# Redesigning a minibinder against a Hymenochaetales thioredoxin-like protein

The target was a thioredoxin-like protein from Hymenochaetales.

Target sequence: MFKSFLRSRPTVSIFHHPSSPQSDRALELLRSSLTAPYPPGEPNACPLEYDLEVVESSPPNPDQMQTIQSYLPKSQSLASAFVSAHPSAPSAAEQPQNPTELSDLAKKNLNAVKWPIVVDWMGGRASIGDVDGVKRMLDAIKSESGGTNC

Starting binder sequence: SYYVIYLFKDDDYDFYSEKLITSDEAEAERLADEALASGEYEYVQGDYFDPDTGFVHIGPIIRKRKPQ

A model of the two together, with the target as the first chain:
């Protein structure tokens, strides 16, 4: 038994780093939001309804990076949003200048960018290295669904 | 529900070297203590996840190698 997926269900992707505790925390929050009452601790709340894509050990491709960047504040630089503080990350002189360079950087060195990268493609939202940002994203999805009771 | 025990070999707490999972709190505490005592790890963090309720509790178990 399945529901039709041709209607406009939200699609959320998580770009997951296999060695990142933050990525584990975000993934757990996303998965539990689909099976347990959301938000947590509200017994009459329903689980959320959205499609979750988990992308393991692979950064967004250049087109996806461009789209994700368009969801971020215009004042935020690409480097400040995506480049990690990890010692192997590029210096100020070596920062990626565009989504293609960012995607290539992440492919060559997963530790050079922040993880996880969580994207609500329909809602136009992204959370980068920020579990609280994922909570806010899920709250927005709940609000946009009309806040149904179970 | 379960504990996830992250084992870190250096001060880079963004990425763990090993991950252990157990539903038993006493085992989680023992694994964390043993990992630090082994000399291989600088820092151990154990989180608690409850998928039935959606709660994620970061860090009920923390162990760090003390300075000599």
């Amino acid at each position: 038994m399945f529901k039709s997926f041709l209607r406009s269900r939200p699609t959320v992707s998580i770009f997951h780093h296999p060695s990142s505790p933050q990525s584990d925390r975000a993934l757990e929050l996303l998965r539990s939001s689909l099976t347990a009452p959301y938000p947590p601790g509200e017994p009459n709340a329903c689980p959320l309804e959205y499609d979750l894509e988990v992308v393991e050990s692979s950064p967004p491709n250049p087109d996806q990076m461009q789209t994700i960047q368009s969801y971020l504040p215009k004042s935020q630089s690409l480097a400040s949003a995506f480049v990690s503080a990890h010692p192997s990350a590029p210096s100020a002189a070596e920062q990626p200048q565009n989504p293609t360079e960012l995607s290539d950087l992440a492919k060559k060195n997963l530790n050079a960018v922040k993880w996880p990268i969580v994207v609500d493609w329909m809602g136009g939202r992204a959370s980068i290295g920020d579990v609280d940002g994922v909570k806010r994203m899920l709250d927005a999805i709940k609000s946009e669904s009309g806040g149904t009771n179970c | 529900s379960y504990y996830v025990i992250y084992l870190f070999k250096d001060d880079d707490y963004d990425f763990y070297s090993e991950k252990l999972i157990t539903s038993d709190e006493a085992e989680a505490e023992r694994l964390a203590d043993e990992a630090l005592a082994s000399g291989e790890y600088e820092y151990v963090q154990g989180d608690y996840f409850d998928p039935d309720t959606g709660f994620v509790h970061i860090g009920p178990i923390i162990r760090k190698r003390k300075p000599q």

All structures and binding effects described here were computed, not measured.

## Design 1

F15->M replaced a binder loop residue whose ring nestled among target H17, S19, S20, H86, N111 and W115. With this replacement present, the binder's predicted hold loosened sharply. No reliable bound arrangement emerged, which suggested that a flexible methionine could not stand in for the broad, flat ring.

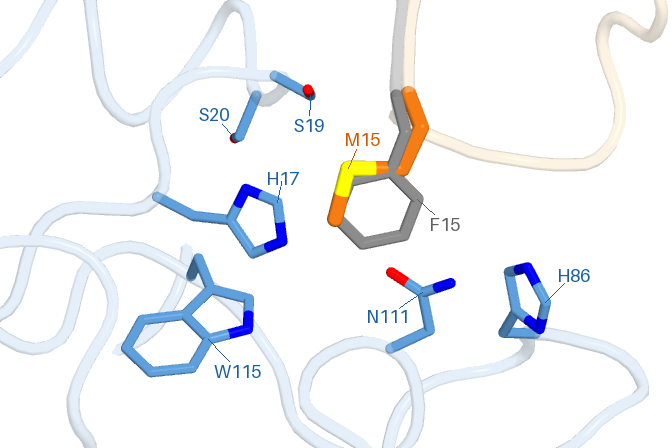
F15->M beside target H17, S19, S20, H86, N111 and W115, with the old side chain gray, the new one orange and target residues blue. Throughout, dashed lines are the polar contacts of just the one model drawn; the text counts only contacts that most of the models share.

## Design 2

Q45->E added a charge to the binder's third strand, where glutamine had only grazed target R25. The replacement was predicted to be strongly favorable for binding, and this design became the baseline. E45 formed a salt bridge with R25, while binder F49 lost contact with that arginine. Glutamate is nearly the same shape as glutamine, so charge pairing probably explained the gain.

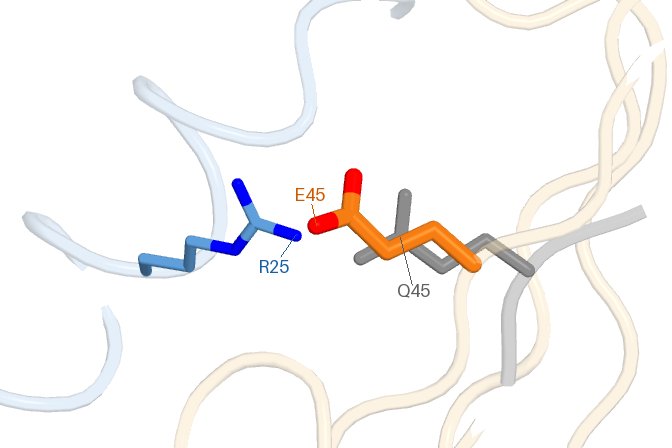
Q45->E beside target R25.

## Design 3

F15->L/E45->Q changed the binder ring lying against target H86 and W115, along with the glutamate paired with target R25. I'd call the pair a heavy loser for predicted binding. L15 reached target H17, S19, S20 and N111 but missed H86 and W115, and Q45 made no salt bridge. Undoing the previous gain could have explained the drop by itself, leaving leucine's cost uncertain.

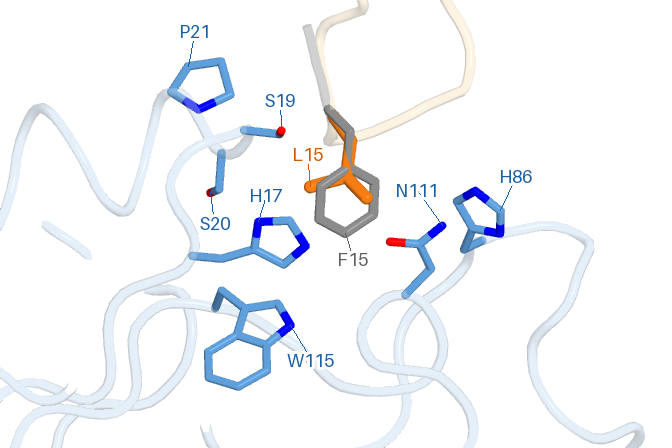
F15->L among target H17, S19, S20, H86, N111 and W115.

## Design 4

Y6->H/E45->K/G54->A spanned three binder strands. Y6 had rested against target P21 and D24, hydrogen-bonding to the latter, E45 had paired with target R25, and G54 had skimmed target S32, A36 and P40. With these replacements, the modelled grip became much weaker. H6 kept the hydrogen bond and A54 met S32 and P40, but K45 put a positive charge beside R25. Repulsion was a plausible cause, though it was not isolated.

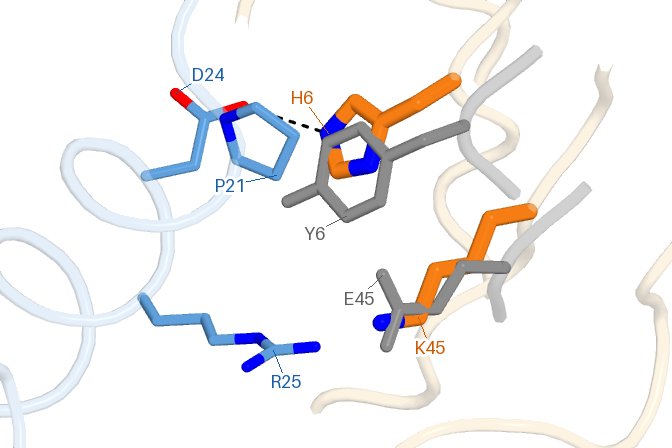
Y6->H/E45->K beside target P21, D24 and R25.

## Design 5

K19->N/D47->T/F49->L altered the binder's second and third strands, where K19 had formed a salt bridge with target D24, D47 another with target R25, and F49 had leaned on target E28. The combination was computed to be very unfavorable for binding. N19 had no lasting contact, T47 hydrogen-bonded to R25, and L49 still met E28. Neutral side chains apparently made poor substitutes for the charge pairs.

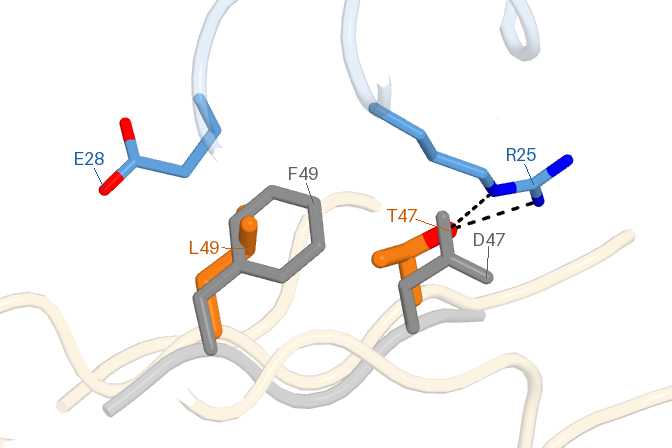
D47->T/F49->L beside target R25 and E28.

## Design 6

E45->Y/V56->N replaced the binder glutamate bridging to target R25 and a fourth-strand valine that had brushed target E28 and L29. I'd rate this a major loss for predicted binding. Y45 lay against R25 and hydrogen-bonded to it, while N56 scarcely reached E28. As with glutamine and lysine, the missing negative charge at position 45 seemed the likeliest problem.

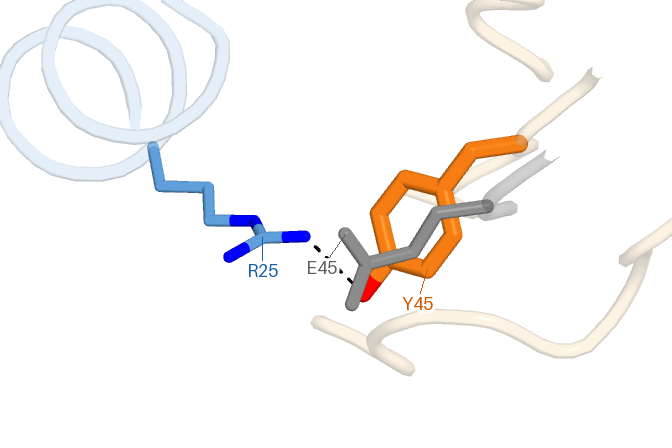
E45->Y beside target R25.

## Design 7

Y13->R/Y16->A removed two tyrosines from a binder loop. Y13 had hardly reached target P21, whereas Y16 had covered target P18 through P21 and hydrogen-bonded to the backbone there. Provided both replacements were present, the predicted hold tightened, and they joined the baseline.

A16 kept the main-chain hydrogen bond to target S19, and R13 stayed peripheral. Binder K19 now bonded to the P18 backbone and binder F49 reached target D24, although binder F8 left P21. The smaller alanine may have made room for K19, but neither replacement was tested alone.

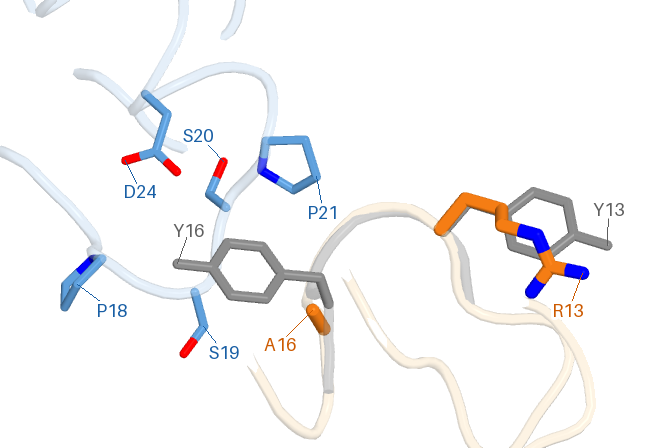
Y13->R/Y16->A beside target P18, S19, S20, P21 and D24.

## Design 8

Y6->K/A16->E/D52->L changed the binder tyrosine against target P21 and D24, the alanine bonded to target S19, and a loop aspartate at the edge of target A36. The set was predicted to be highly unfavorable for binding. The binder found no dependable placement, so contacts offered no explanation, though losing the ring against P21 may have contributed.

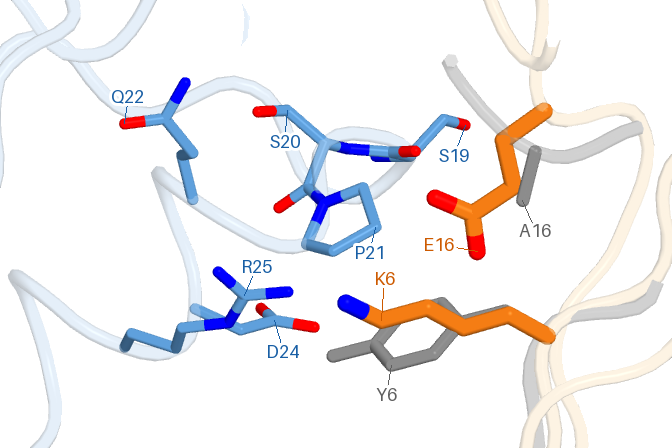
Y6->K/A16->E overlaid on the earlier design's pose, near target S19, S20, P21, D24 and R25.

## Design 9

K19->M/G54->Y replaced the binder lysine that held target D24 and the P18 backbone, plus a fourth-strand glycine just within reach of target S32. I'd count this a severe loser for modelled binding. No trustworthy complex resulted. Methionine cannot reproduce lysine's polar bonds, and tyrosine needs much more room than glycine, so either could have been responsible.

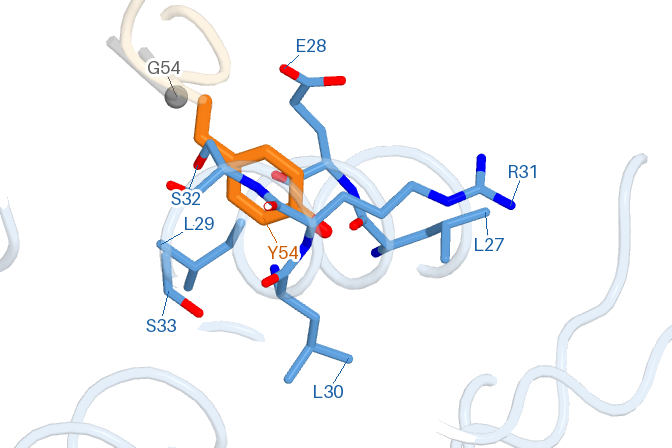
G54->Y overlaid on the earlier design's pose, beside target L27 through S33.

## Design 10

A16->Q/F49->L enlarged the binder alanine bonded to target S19 and trimmed the ring spanning target D24, R25 and E28. With both in place, the expected hold slackened greatly. Q16 added hydrogen bonds to the target backbone at P18 and S20, but binder K19 lost its bond to P18. L49 reached only E28, which lost its contacts with binder Y2 and V56. The new loop bonds apparently did not offset these losses.

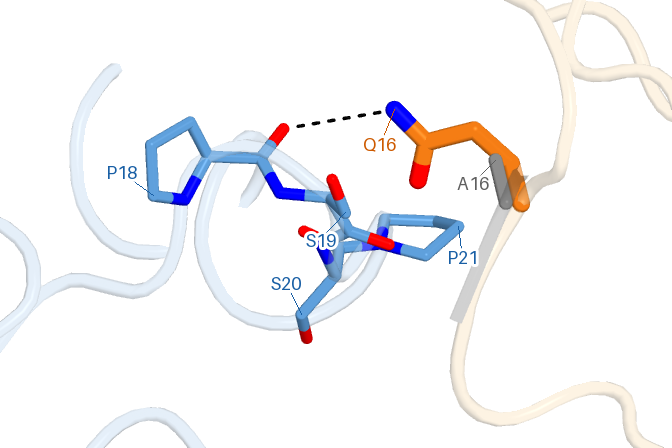
A16->Q beside target P18, S19, S20 and P21.

## Design 11

V4->R/Y6->R/F8->I rebuilt the binder's first strand, where Y6 had engaged target P21 and D24, with V4 lightly touching D24 and F8 lightly touching P21. The trio was deeply unfavorable for computed binding. Its position on the target was too uncertain to interpret. Two arginines side by side on a strand might have repelled each other or target R25.

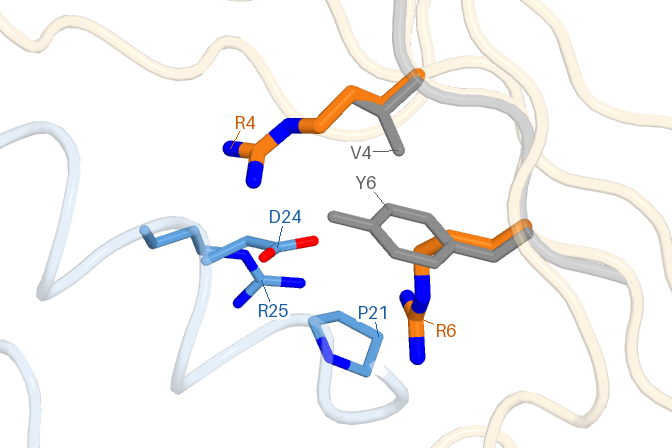
V4->R/Y6->R overlaid on the earlier design's pose, near target P21, D24 and R25.

## Design 12

D12->G/A16->Y/V56->W changed the binder loop aspartate hydrogen-bonded to target H86, the alanine at target S19, and the valine against target E28. I'd call it a big loser for predicted binding. Y16 regained its broad footprint and W56 reached target R25 as well as E28, but G12 let go of H86. Binder K19 also lost target P18, and binder F49 lost target D24. Those specific interactions may have mattered more than added aromatic surface.

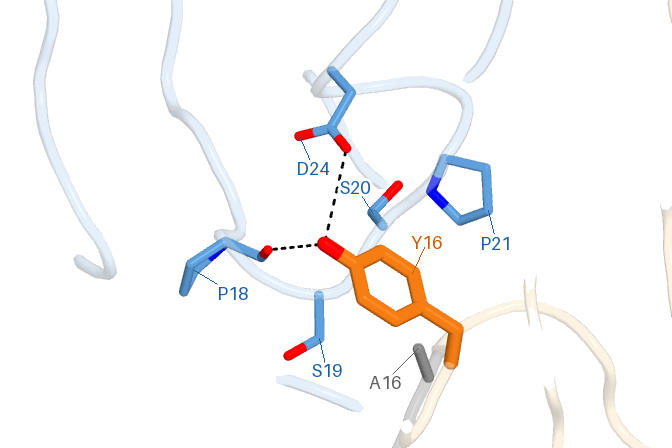
A16->Y beside target P18, S19, S20, P21 and D24.

## Design 13

D14->V/E45->N removed two binder acids, one in the loop skirting target S19 through P21 and the other paired with target R25. Once both were replaced, the predicted grip weakened drastically. The binder docked differently, with V14 against target P40 and N45 against target R31. The shift suggested that one or both acids had helped set its orientation.

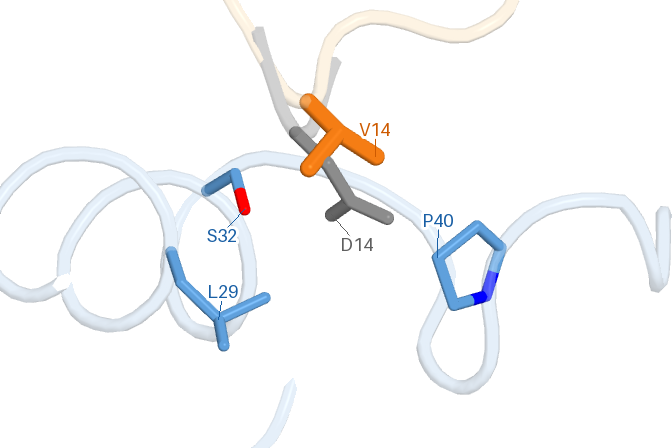
D14->V near target L29, S32 and P40, with the old binder overlaid on the new pose.

## Design 14

G54->Y/F55->I/I58->W altered the binder's fourth strand and the following loop. G54 had grazed target S32, F55 had rested on target P40, and I58 on target R25. These replacements were modelled as strongly unfavorable for binding. Y54 met target L29, S32 and P40, and W58 stayed on R25, but I55 disengaged and binder V56 lost target E28. These contacts did not readily explain so large a drop.

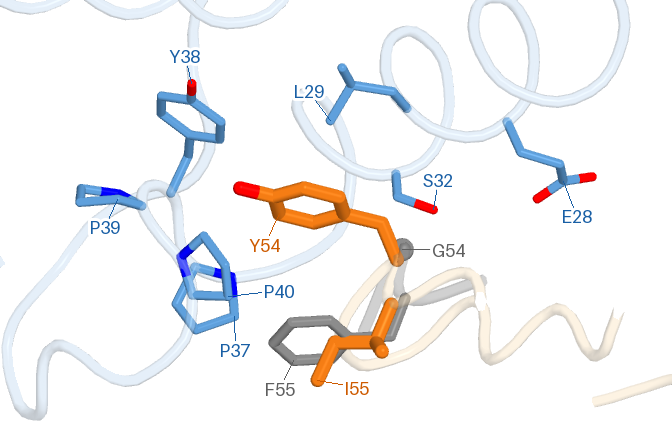
G54->Y/F55->I near target E28, L29, S32 and P40.

## Design 15

H57->S/I58->N/G59->P rewrote a binder loop segment in which only I58 had made a lasting contact, with target R25. I'd call this a winner for predicted binding, and it became the baseline. N58 stayed against R25, S57 brushed it, and P59 made no persistent contact. Binder D47 settled against R25 and binder V56 reached target L29, while binder F55 left target P40. Proline may have stiffened the loop in a useful shape, but its share could not be separated.

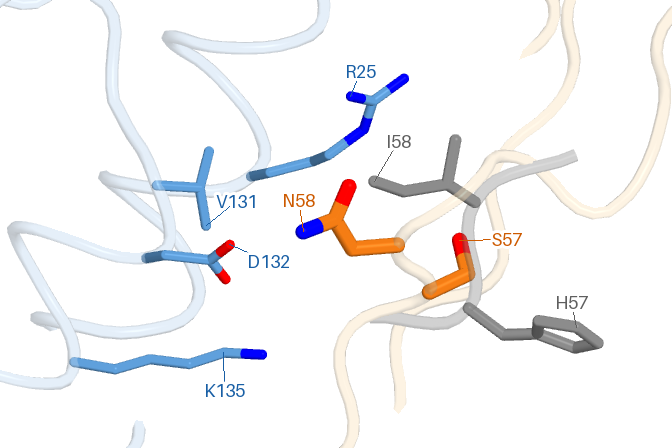
H57->S/I58->N near target R25, V131, D132 and K135, with the old binder overlaid on the new pose.

## Design 16

D47->M replaced the binder's third-strand aspartate, which had lain against target R25 in a salt bridge. With methionine there, the computed hold loosened. M47 still touched R25, but the salt bridge from binder E45 disappeared too, as did binder V56's contact with target L29. The two acids seemed to position the arginine together.

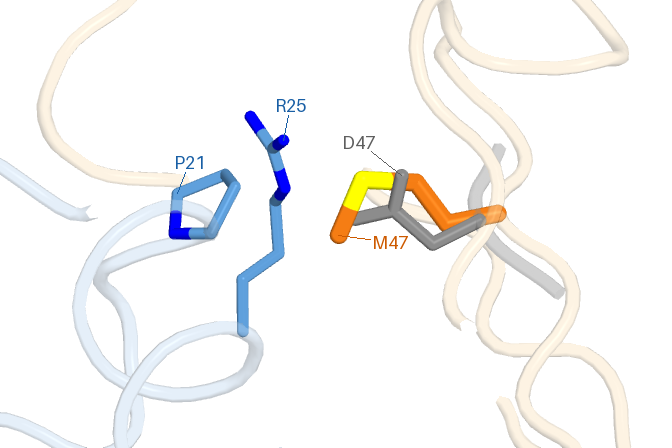
D47->M beside target P21 and R25.

## Design 17

A16->S/F49->H/D52->L changed the binder alanine at target S19, the ring across target D24, R25 and E28, and the aspartate bordering target A36 and P37. The combination was predicted to be very unfavorable for binding. S16 added a hydrogen bond to the S19 backbone and L52 remained marginal, but H49 met only E28. Binder D47 and N58 also sat less snugly against R25, so a poorer fit around that arginine was a likely contributor.

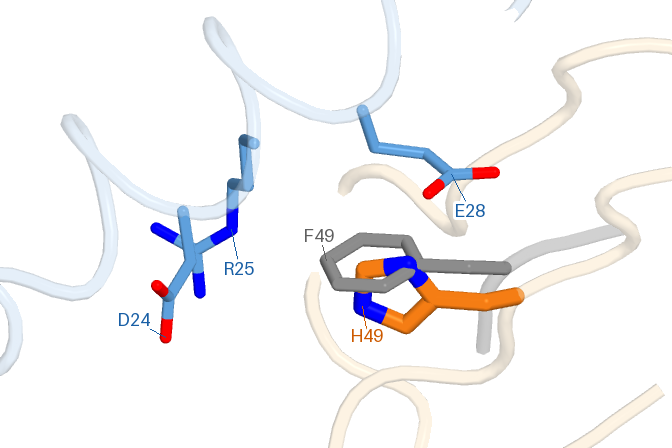
F49->H beside target D24, R25 and E28.

## Design 18

F8->V/F49->Y replaced two binder phenylalanines, one against target P21 and the other across target D24, R25 and E28. I'd judge the pair a loser for predicted binding, and the baseline stood. V8 fell short of the target, while Y49 hydrogen-bonded to the R25 backbone but left D24. Binder N58 gained a bond to target D132, and binder Y2 lost its bond to E28. The new polar contacts probably did not repay the lost ones.

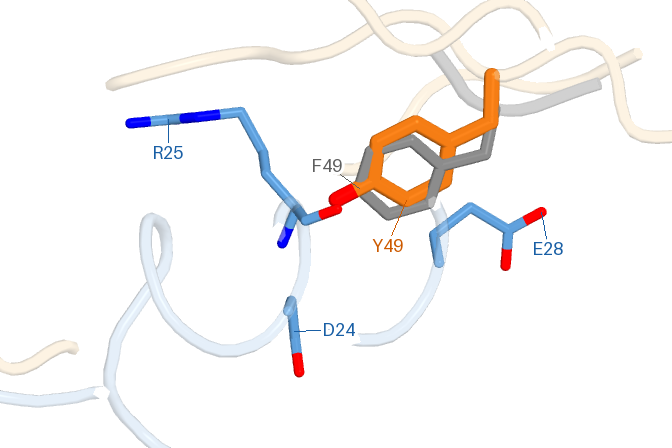
F49->Y beside target D24, R25 and E28.

## The resulting binder

Design 15 was the best overall, carrying Y13->R/Y16->A/Q45->E/H57->S/I58->N/G59->P. It was predicted to bind far better than the starting design, and its interface was modelled with confidence.

Final binder sequence: SYYVIYLFKDDDRDFASEKLITSDEAEAERLADEALASGEYEYVEGDYFDPDTGFVSNPPIIRKRKPQ

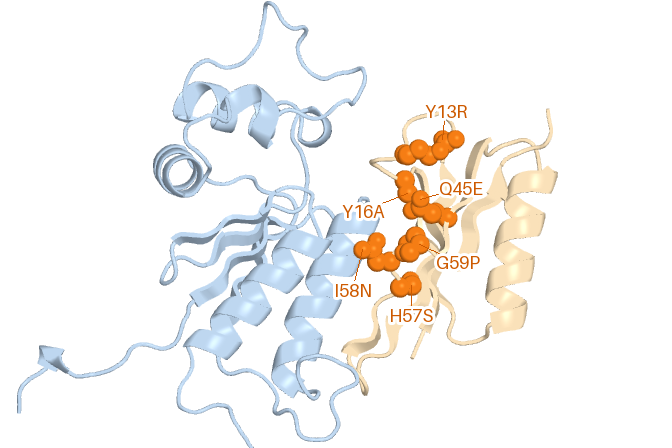
The whole final complex, with the target pale blue, the binder pale orange and side chains that differ from the start as orange spheres.

## What this target wants from a binder

The predictions most clearly favored negative charge around target R25, supplied by binder E45 and D47. Single replacements supported both positions. Binder F49, V56, N58 and P60 completed the arginine's surroundings. Of the side chains tried at position 49, only phenylalanine spanned target D24, R25 and E28, although its alternatives always came with other replacements.

The models also favored an aromatic ring at binder position 15, among target H17, S20, H86, N111 and W115, with binder D12 hydrogen-bonded to H86. Binder Y6 and F8 covered target P21, binder Y6 and K19 gave target D24 a hydrogen-bond donor and a positive partner, and binder Y2 bonded to target E28. Alanine sufficed at binder position 16, where the main chain made the bond to target S19.

The predictions argued against removing the F15 ring, neutralizing either acid facing target R25, or placing a positive charge beside it. Less directly, they discouraged replacing binder Y6, K19 or F49, or adding bulk at binder positions 16, 54, 56 and 58. Added contacts repeatedly failed to rescue designs that had given up established ones.